The target is the FAD assembly factor SdhE.

Target sequence: MARHEQKPNGARDMDDDQDELSPRRRRLIFRASHRGTKETDLLIGGFVSRRIESFSEEELDEVEALLELPDVDLTDWLSGRRPVPEDLRTPMMMRLMEASAAPGAGIPDEMRNP

Starting binder sequence: SLRAEIELYERRFDEKYELYRAVGGPPGSPVNGEEPPEPAFKTPEARRLWDELRELYKQYDILIRRLEAEEAQ

Predicted starting complex, target first:
């Protein structure tokens, strides 16, 4: 059979996949983006929303567990005030920490050096 | 549709949270259950809007879990 049996009917760019997000993924974006401070909403919400479509079910489990952690702790870890405890250093946690340290992630440099 | 209803609740939540902040509601997350201390609610209006945001989230959660059940069939 020909490899081109289906022509693109619409560019993938026109298919805004937000309607096809699983309900779990949609719920996790909402939780990540509504934590009640601008900093956590931007850092955690942005991290999750940019990657949500690519997460495996195991990665979704990790994100859900991460979002259950207290905001005080998440804020301290993201700002570098305290290190992430070893038993919480899941691959997803370390990816969040790395993304938050990148330039333009939304954490002012002053927060890194109180 | 159920998806359309869910989208409507998301918009209502965001609009009401903006109002809550505009009337002086203290920072906090109606979504994750961390409620500000009672003295931080300086007006009955701020307290009422917080309670309404909590109720909106509860309804959102019901709807989105229902959608999950429907899509699993």
């Amino acid at each position: 059979m020909a490899r081109h049996e289906q022509k693109p009917n619409g560019a993938r760019d026109m298919d805004d996949d937000q309607d096809e997000l699983s309900p779990r993924r949609r719920r996790l974006i909402f939780r990540a983006s509504h934590r009640g401070t601008k900093e956590t909403d931007l850092l955690i919400g942005g991290f999750v929303s940019r990657r949500i479509e690519s997460f495996s079910e195991e990665e979704l489990d990790e994100v859900e567990a991460l979002l259950e952690l207290p905001d005080v702790d998440l804020t301290d870890w993201l700002s570098g005030r305290r290190p992430v405890p070893e038993d919480l250093r899941t691959p997803m946690m370390m990816r969040l920490m790395e993304a938050s340290a990148a330039p333009g992630a939304g954490i002012p440099d002053e927060m890194r050096n109180p | 549709s159920l998806r359309a209803e869910i989208e409507l609740y998301e918009r209502r939540f965001d609009e009401k949270y903006e109002l809550y902040r505009a009337v002086g509601g203290p920072p906090g997350s109606p979504v994750n259950g961390e409620e500000p201390p009672e003295p931080a609610f300086k007006t009955p209006e701020a307290r009422r809007l917080w309670d309404e945001l909590r109720e909106l989230y509860k309804q959102y959660d019901i709807l989105i879990r229902r959608l999950e059940a429907e899509e699993a069939q």

All structures here are computed, so every effect on binding is a prediction and not a measurement.

The first step is I64->Y in the binder's second helix, where the isoleucine rests against the target's P23, R26 and R27. The modelled interface deteriorates. Tyrosine reaches the same residues, and binder D61 picks up a salt bridge to target R27, so the contacts do not explain the loss. A compact branched side chain may simply fit here better than a long ring.

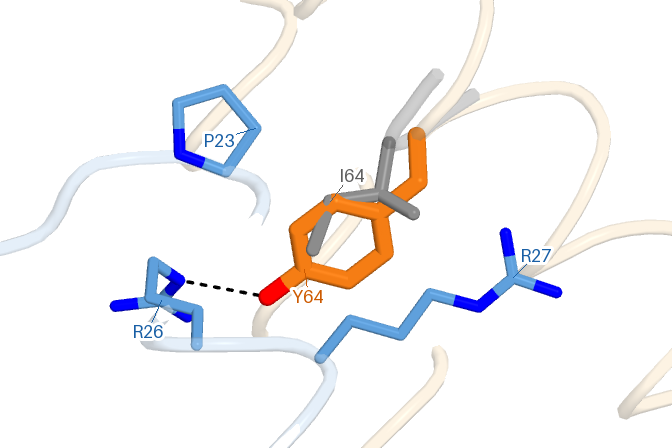
I64->Y beside target P23, R26 and R27, with the old side chain in gray, the new one in orange and target residues in blue. Each close-up shows one of several predicted models, with close polar atoms joined by dashes; the text counts only contacts that most of the models share.

Next comes V31->A in the binder's loop, where the valine nestles among target F30, R31 and H34. This ranks worse than the starting design. Alanine keeps only the contact with F30, although binder N32 gains a hydrogen bond to target R31. The lone methyl group is probably too small to fill the space the valine occupied.

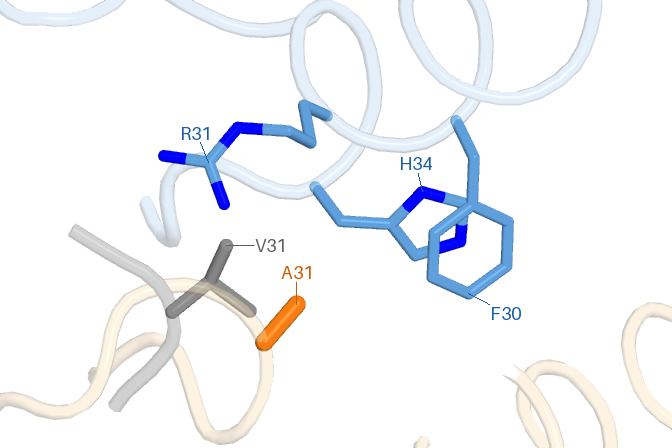
V31->A with target F30, R31 and H34.

Y60->A removes a second-helix ring that lies against target F30. The mutation is predicted to be damaging. Alanine makes no lasting contact with the target, and binder I64 loses touch with target R26. Binder Y17 does gain contacts with target H34 and D41, but these apparently cannot make up for uncovering part of the hydrophobic F30 ring.

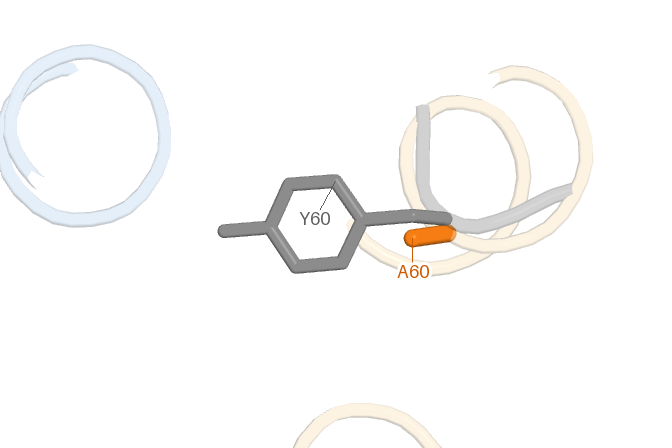
Y60->A, with the old binder laid onto the new pose and no target residue near enough to draw.

At the same position, Y60->E exchanges the ring on target F30 for a carboxylate. The design ranks far worse, and the model cannot place the binder with confidence, so there are no new contacts to interpret. Together with the alanine result, this suggests that the site needs a large, mostly nonpolar surface, and that a charge beside F30 is especially unwelcome.

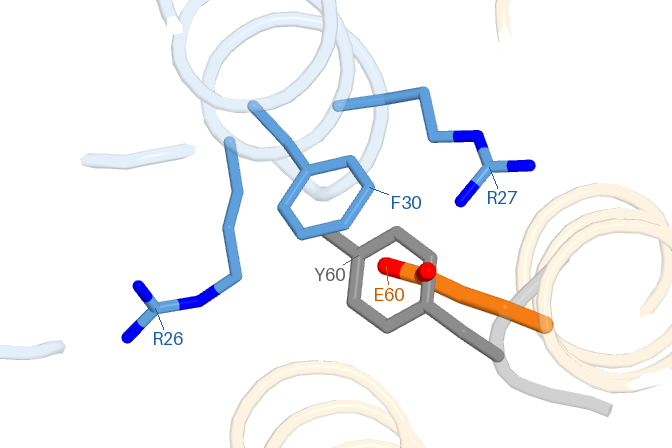
Y60->E with target R26, R27 and F30.

F13->Y adds a hydroxyl to a first-helix ring that contacts target F30 and H34. The modelled interface improves, and this design becomes the running best. Tyrosine keeps both contacts, while binder Y17 now leans on target H34 and D41 and hydrogen-bonds to D41. The hydroxyl makes no identified bond to the target, so the cause is uncertain, but a ring with a polar tip may suit the border between a phenylalanine and a histidine.

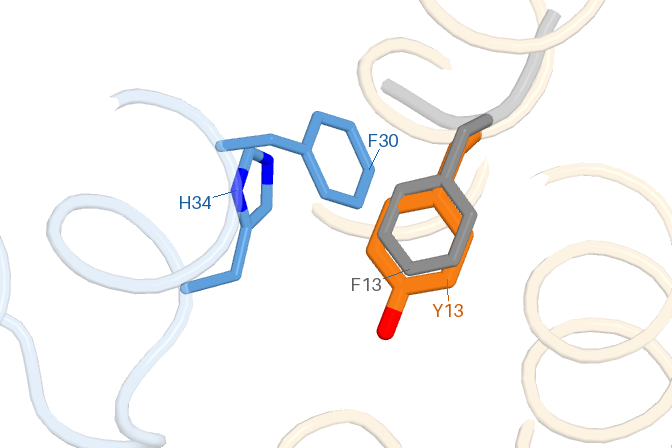
F13->Y with target F30 and H34.

With Y13 in place, the next step is G33->L, at a loop glycine that has no persistent target contact. It is predicted to be severely damaging. Leucine finds no partner either. Binder G28 loses its backbone hydrogen bond to target G36, and binder E34 comes close to the like-charged target D71, though the backbone of binder V31 gains a hydrogen bond to target R31. Glycine can adopt backbone angles that are costly for other residues, so the loop may need it to keep its shape.

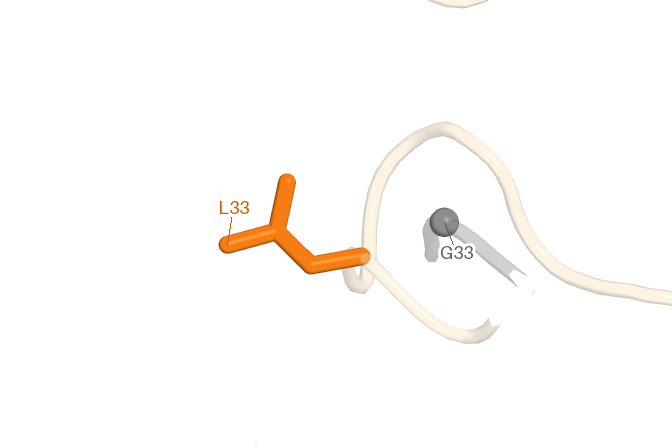
G33->L in the binder's loop, with no target residue within drawing distance.

D14->N neutralizes a first-helix aspartate that hydrogen-bonds to target H34. The ranking is essentially unchanged, and the running best keeps D14. Asparagine also bonds to the histidine, which suggests that a short hydrogen-bonding side chain is enough and the negative charge is optional.

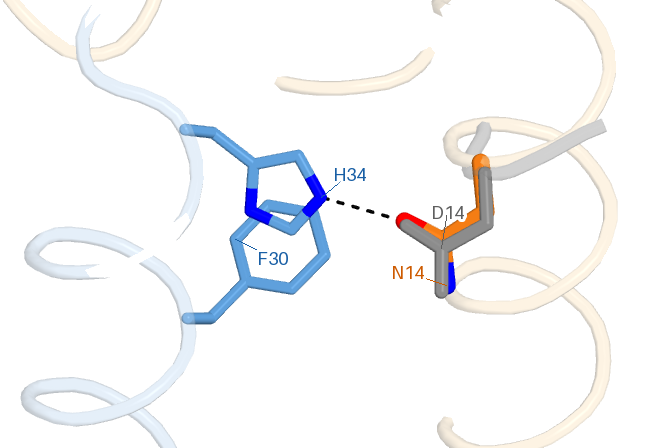
D14->N with target F30 and H34.

Y57->R replaces another second-helix tyrosine that sits against target F30. Here the modelled interface deteriorates. Arginine holds no steady contact with the target, and binder N32 and I64 lose their contacts with target D71 and R26, respectively, while binder I6 gains one with R26. The likely trouble is that a ring is taken away from F30 and a positive charge is put near the target's R27 and R31.

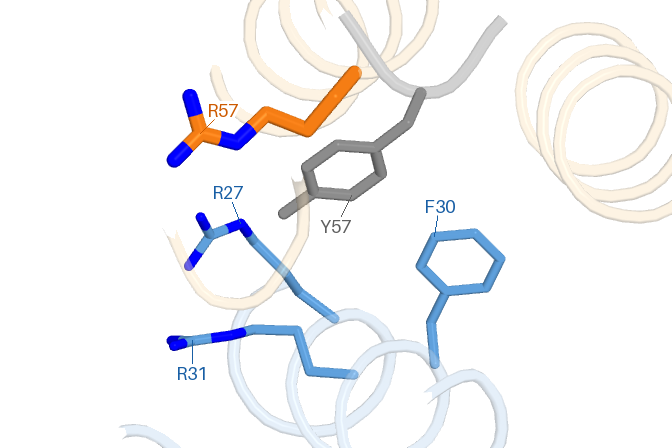
Y57->R with target R27, F30 and R31.

Back in the loop, N32->D alters an asparagine that hydrogen-bonds to target R35 and D71. The result ranks worse than the running best. That happens even though aspartate forms salt bridges with target R31 and R35, and binder Y57 and D61 gain polar contacts with target R27. The bond to D71 is gone, as are binder V31's contact with target F30 and binder E68's salt bridge to R27. A neutral amide can both donate and accept hydrogen bonds, so it may fit between an arginine and an aspartate better than a carboxylate does.

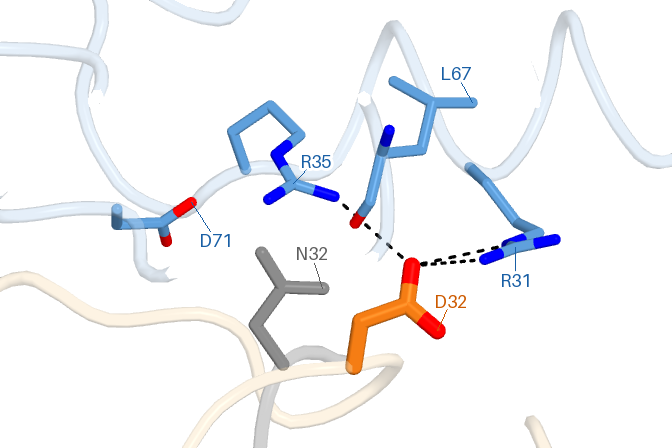
N32->D with target R31, R35, L67 and D71.

Y17->L changes a first-helix residue that lies against target H34 and D41 and hydrogen-bonds to D41 and the backbone of target G36. It is predicted to be tolerated, with no real gain, so Y17 stays. Leucine only grazes H34 and D41, and binder N32 loses its bond to target D71. The tyrosine's contacts therefore seem to contribute little overall, which also makes them a doubtful explanation for the benefit of F13->Y.

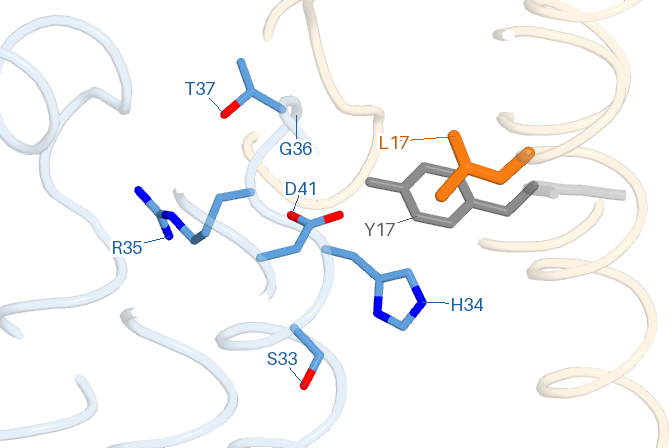
Y17->L with target S33, H34, R35, G36, T37 and D41.

G28->A adds a methyl group to the loop glycine whose backbone hydrogen-bonds to that of target G36. The modelled interface deteriorates. Alanine only brushes target R35, G36 and D71, and binder V31 comes away from target F30 and H34, while binder Y17, R21 and N32 find new contacts. The close backbone approach probably leaves little room for a side chain, forcing the loop to sit differently.

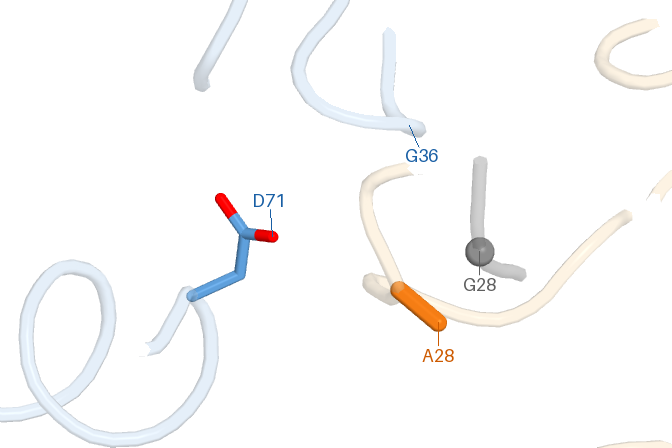
G28->A with target G36 and D71.

Y60->A now comes up in the design carrying Y13, again removing a ring from target F30. This time it ranks far worse than the running best. Alanine still has no stable target contact, and binder Y17 loses the contacts with target H34 and D41 that it gained when this mutation was made in the starting design. What both cases share is the missing ring on F30, making that the more likely cause.

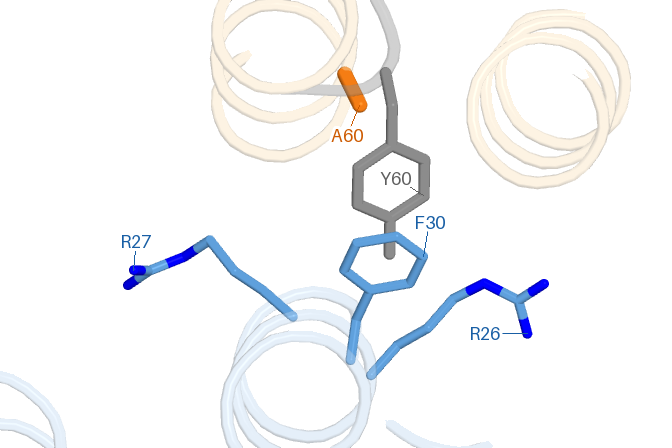
Y60->A in the Y13 design, with target R26, R27 and F30.

P27->I swaps a loop proline that makes only glancing contact with target G36 and T37. The design ranks about level with the running best, and the mutation is not carried forward. Isoleucine settles against target D71 and V72, and binder Y17, N32 and Y57 add contacts. However, binder G28 loses its bond to target G36 and binder V31 leaves target F30, so the gains and losses plausibly cancel.

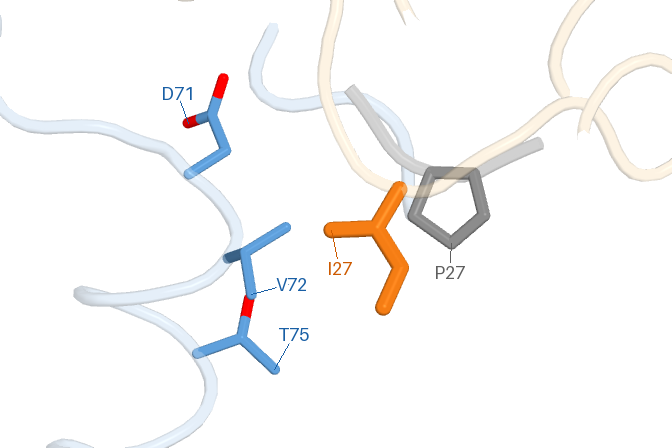
P27->I with target D71, V72 and T75, the old binder laid onto the new pose.

Y57->W puts a larger ring system in place of the tyrosine touching target F30. This is predicted to be advantageous, and it joins Y13 in the running best. Tryptophan spans target R27, F30 and R31. Binder I6 gains contact with target R26 and binder D61 forms a salt bridge to R27, while binder V31 loses target H34 and binder E68 loses target R24 and its salt bridge to R27. The broad indole can probably cover F30 and lie along both flanking arginines, which an arginine at this position fails to do.

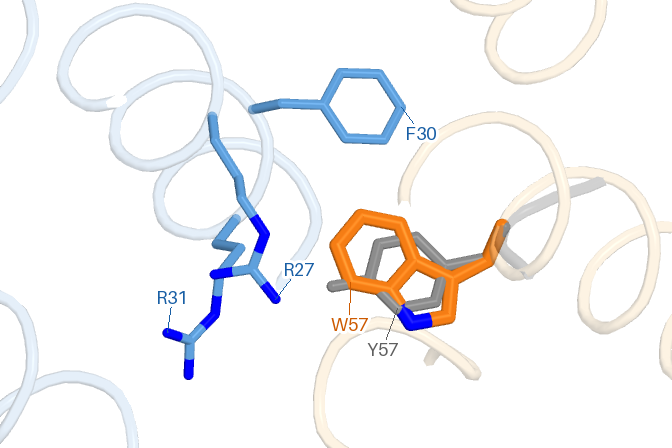
Y57->W with target R27, F30 and R31, the old binder laid onto the new pose.

In the Y13 and W57 design, S29->N enlarges a loop serine that hydrogen-bonds to the backbone of target H34. The modelled interface deteriorates sharply. Asparagine loses that bond and only skims target H34, R35 and D71. The bond from binder G28 to target G36 also disappears, as do the contacts of binder V31 with target F30 and binder I6 with target R26. A small hydroxyl seems to fit this tight spot, whereas the longer amide may dislodge the loop.

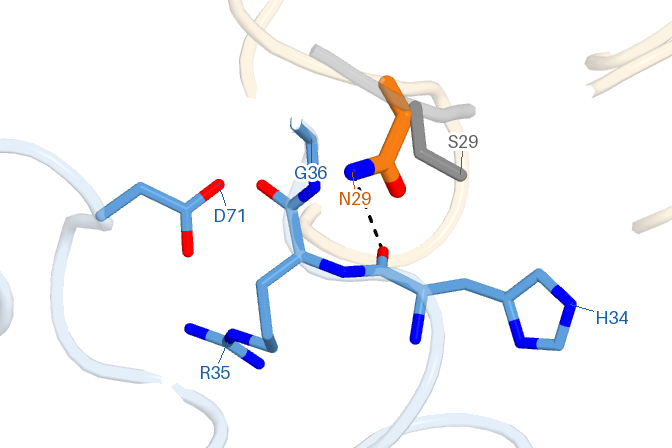
S29->N with target H34, R35, G36 and D71.

L67->D introduces a charge near the end of the second helix, where leucine rests on target P23. It ranks worse and is dropped. Aspartate still touches P23, and binder E68 and E71 gain contacts with target R24 and S22. But binder W57 loses target R27, binder I6 loses target R26, and binder E7 comes near the like-charged target D19. A carboxylate is probably a poor match for the nonpolar proline ring.

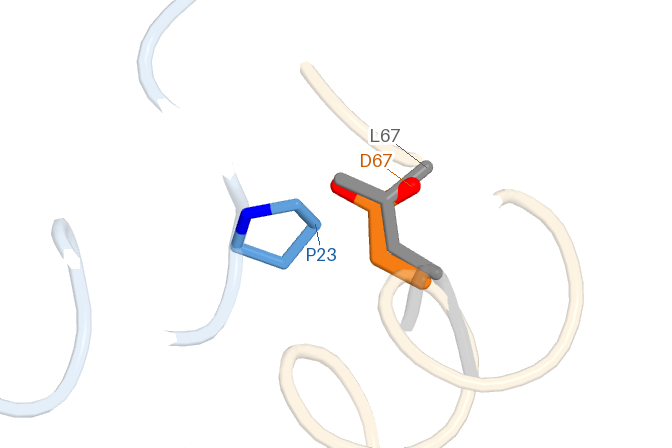
L67->D with target P23.

The best design overall carries F13->Y and Y57->W. It ranks far better than the starting design, and its interface is modelled with confidence.

Final binder sequence: SLRAEIELYERRYDEKYELYRAVGGPPGSPVNGEEPPEPAFKTPEARRLWDELRELWKQYDILIRRLEAEEAQ

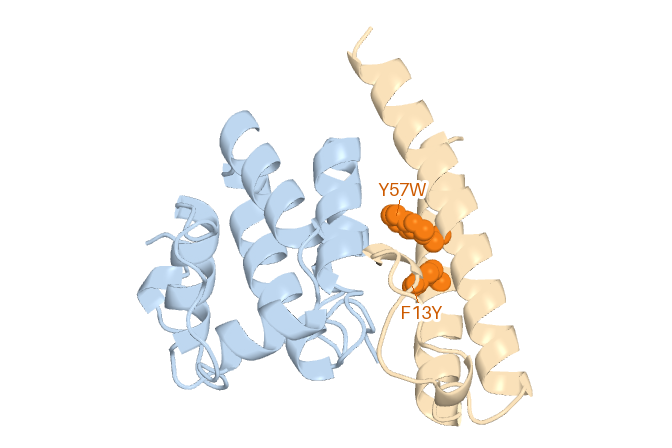
The final complex, with the target in pale blue, the binder in pale orange and the side chains that differ from the start as orange spheres.

For this target, the predictions favor a binder that surrounds F30 with aromatic and hydrophobic side chains. On the binder, that means tyrosine at 13 against target F30 and H34, tryptophan at 57 across target R27, F30 and R31, tyrosine at 60, and valine at 31. Toward target P23, they favor the aliphatic I64 and L67. In the loop that follows target H34 to G36, they favor glycine at 28 and 33, a small serine at 29 and a neutral asparagine at 32. Binder positions 14, 17 and 27 are more forgiving, each accepting the one substitution tried.

The predictions argue against shrinking the side chains around target F30, placing charges at binder positions 57, 60 or 67, putting a bulky ring at 64, or enlarging the loop residues at 28, 29 and 33. Although the target face is rich in arginine, extra salt bridges do not ensure a better modelled interface, and close nonpolar packing with a well-seated loop appears to matter more.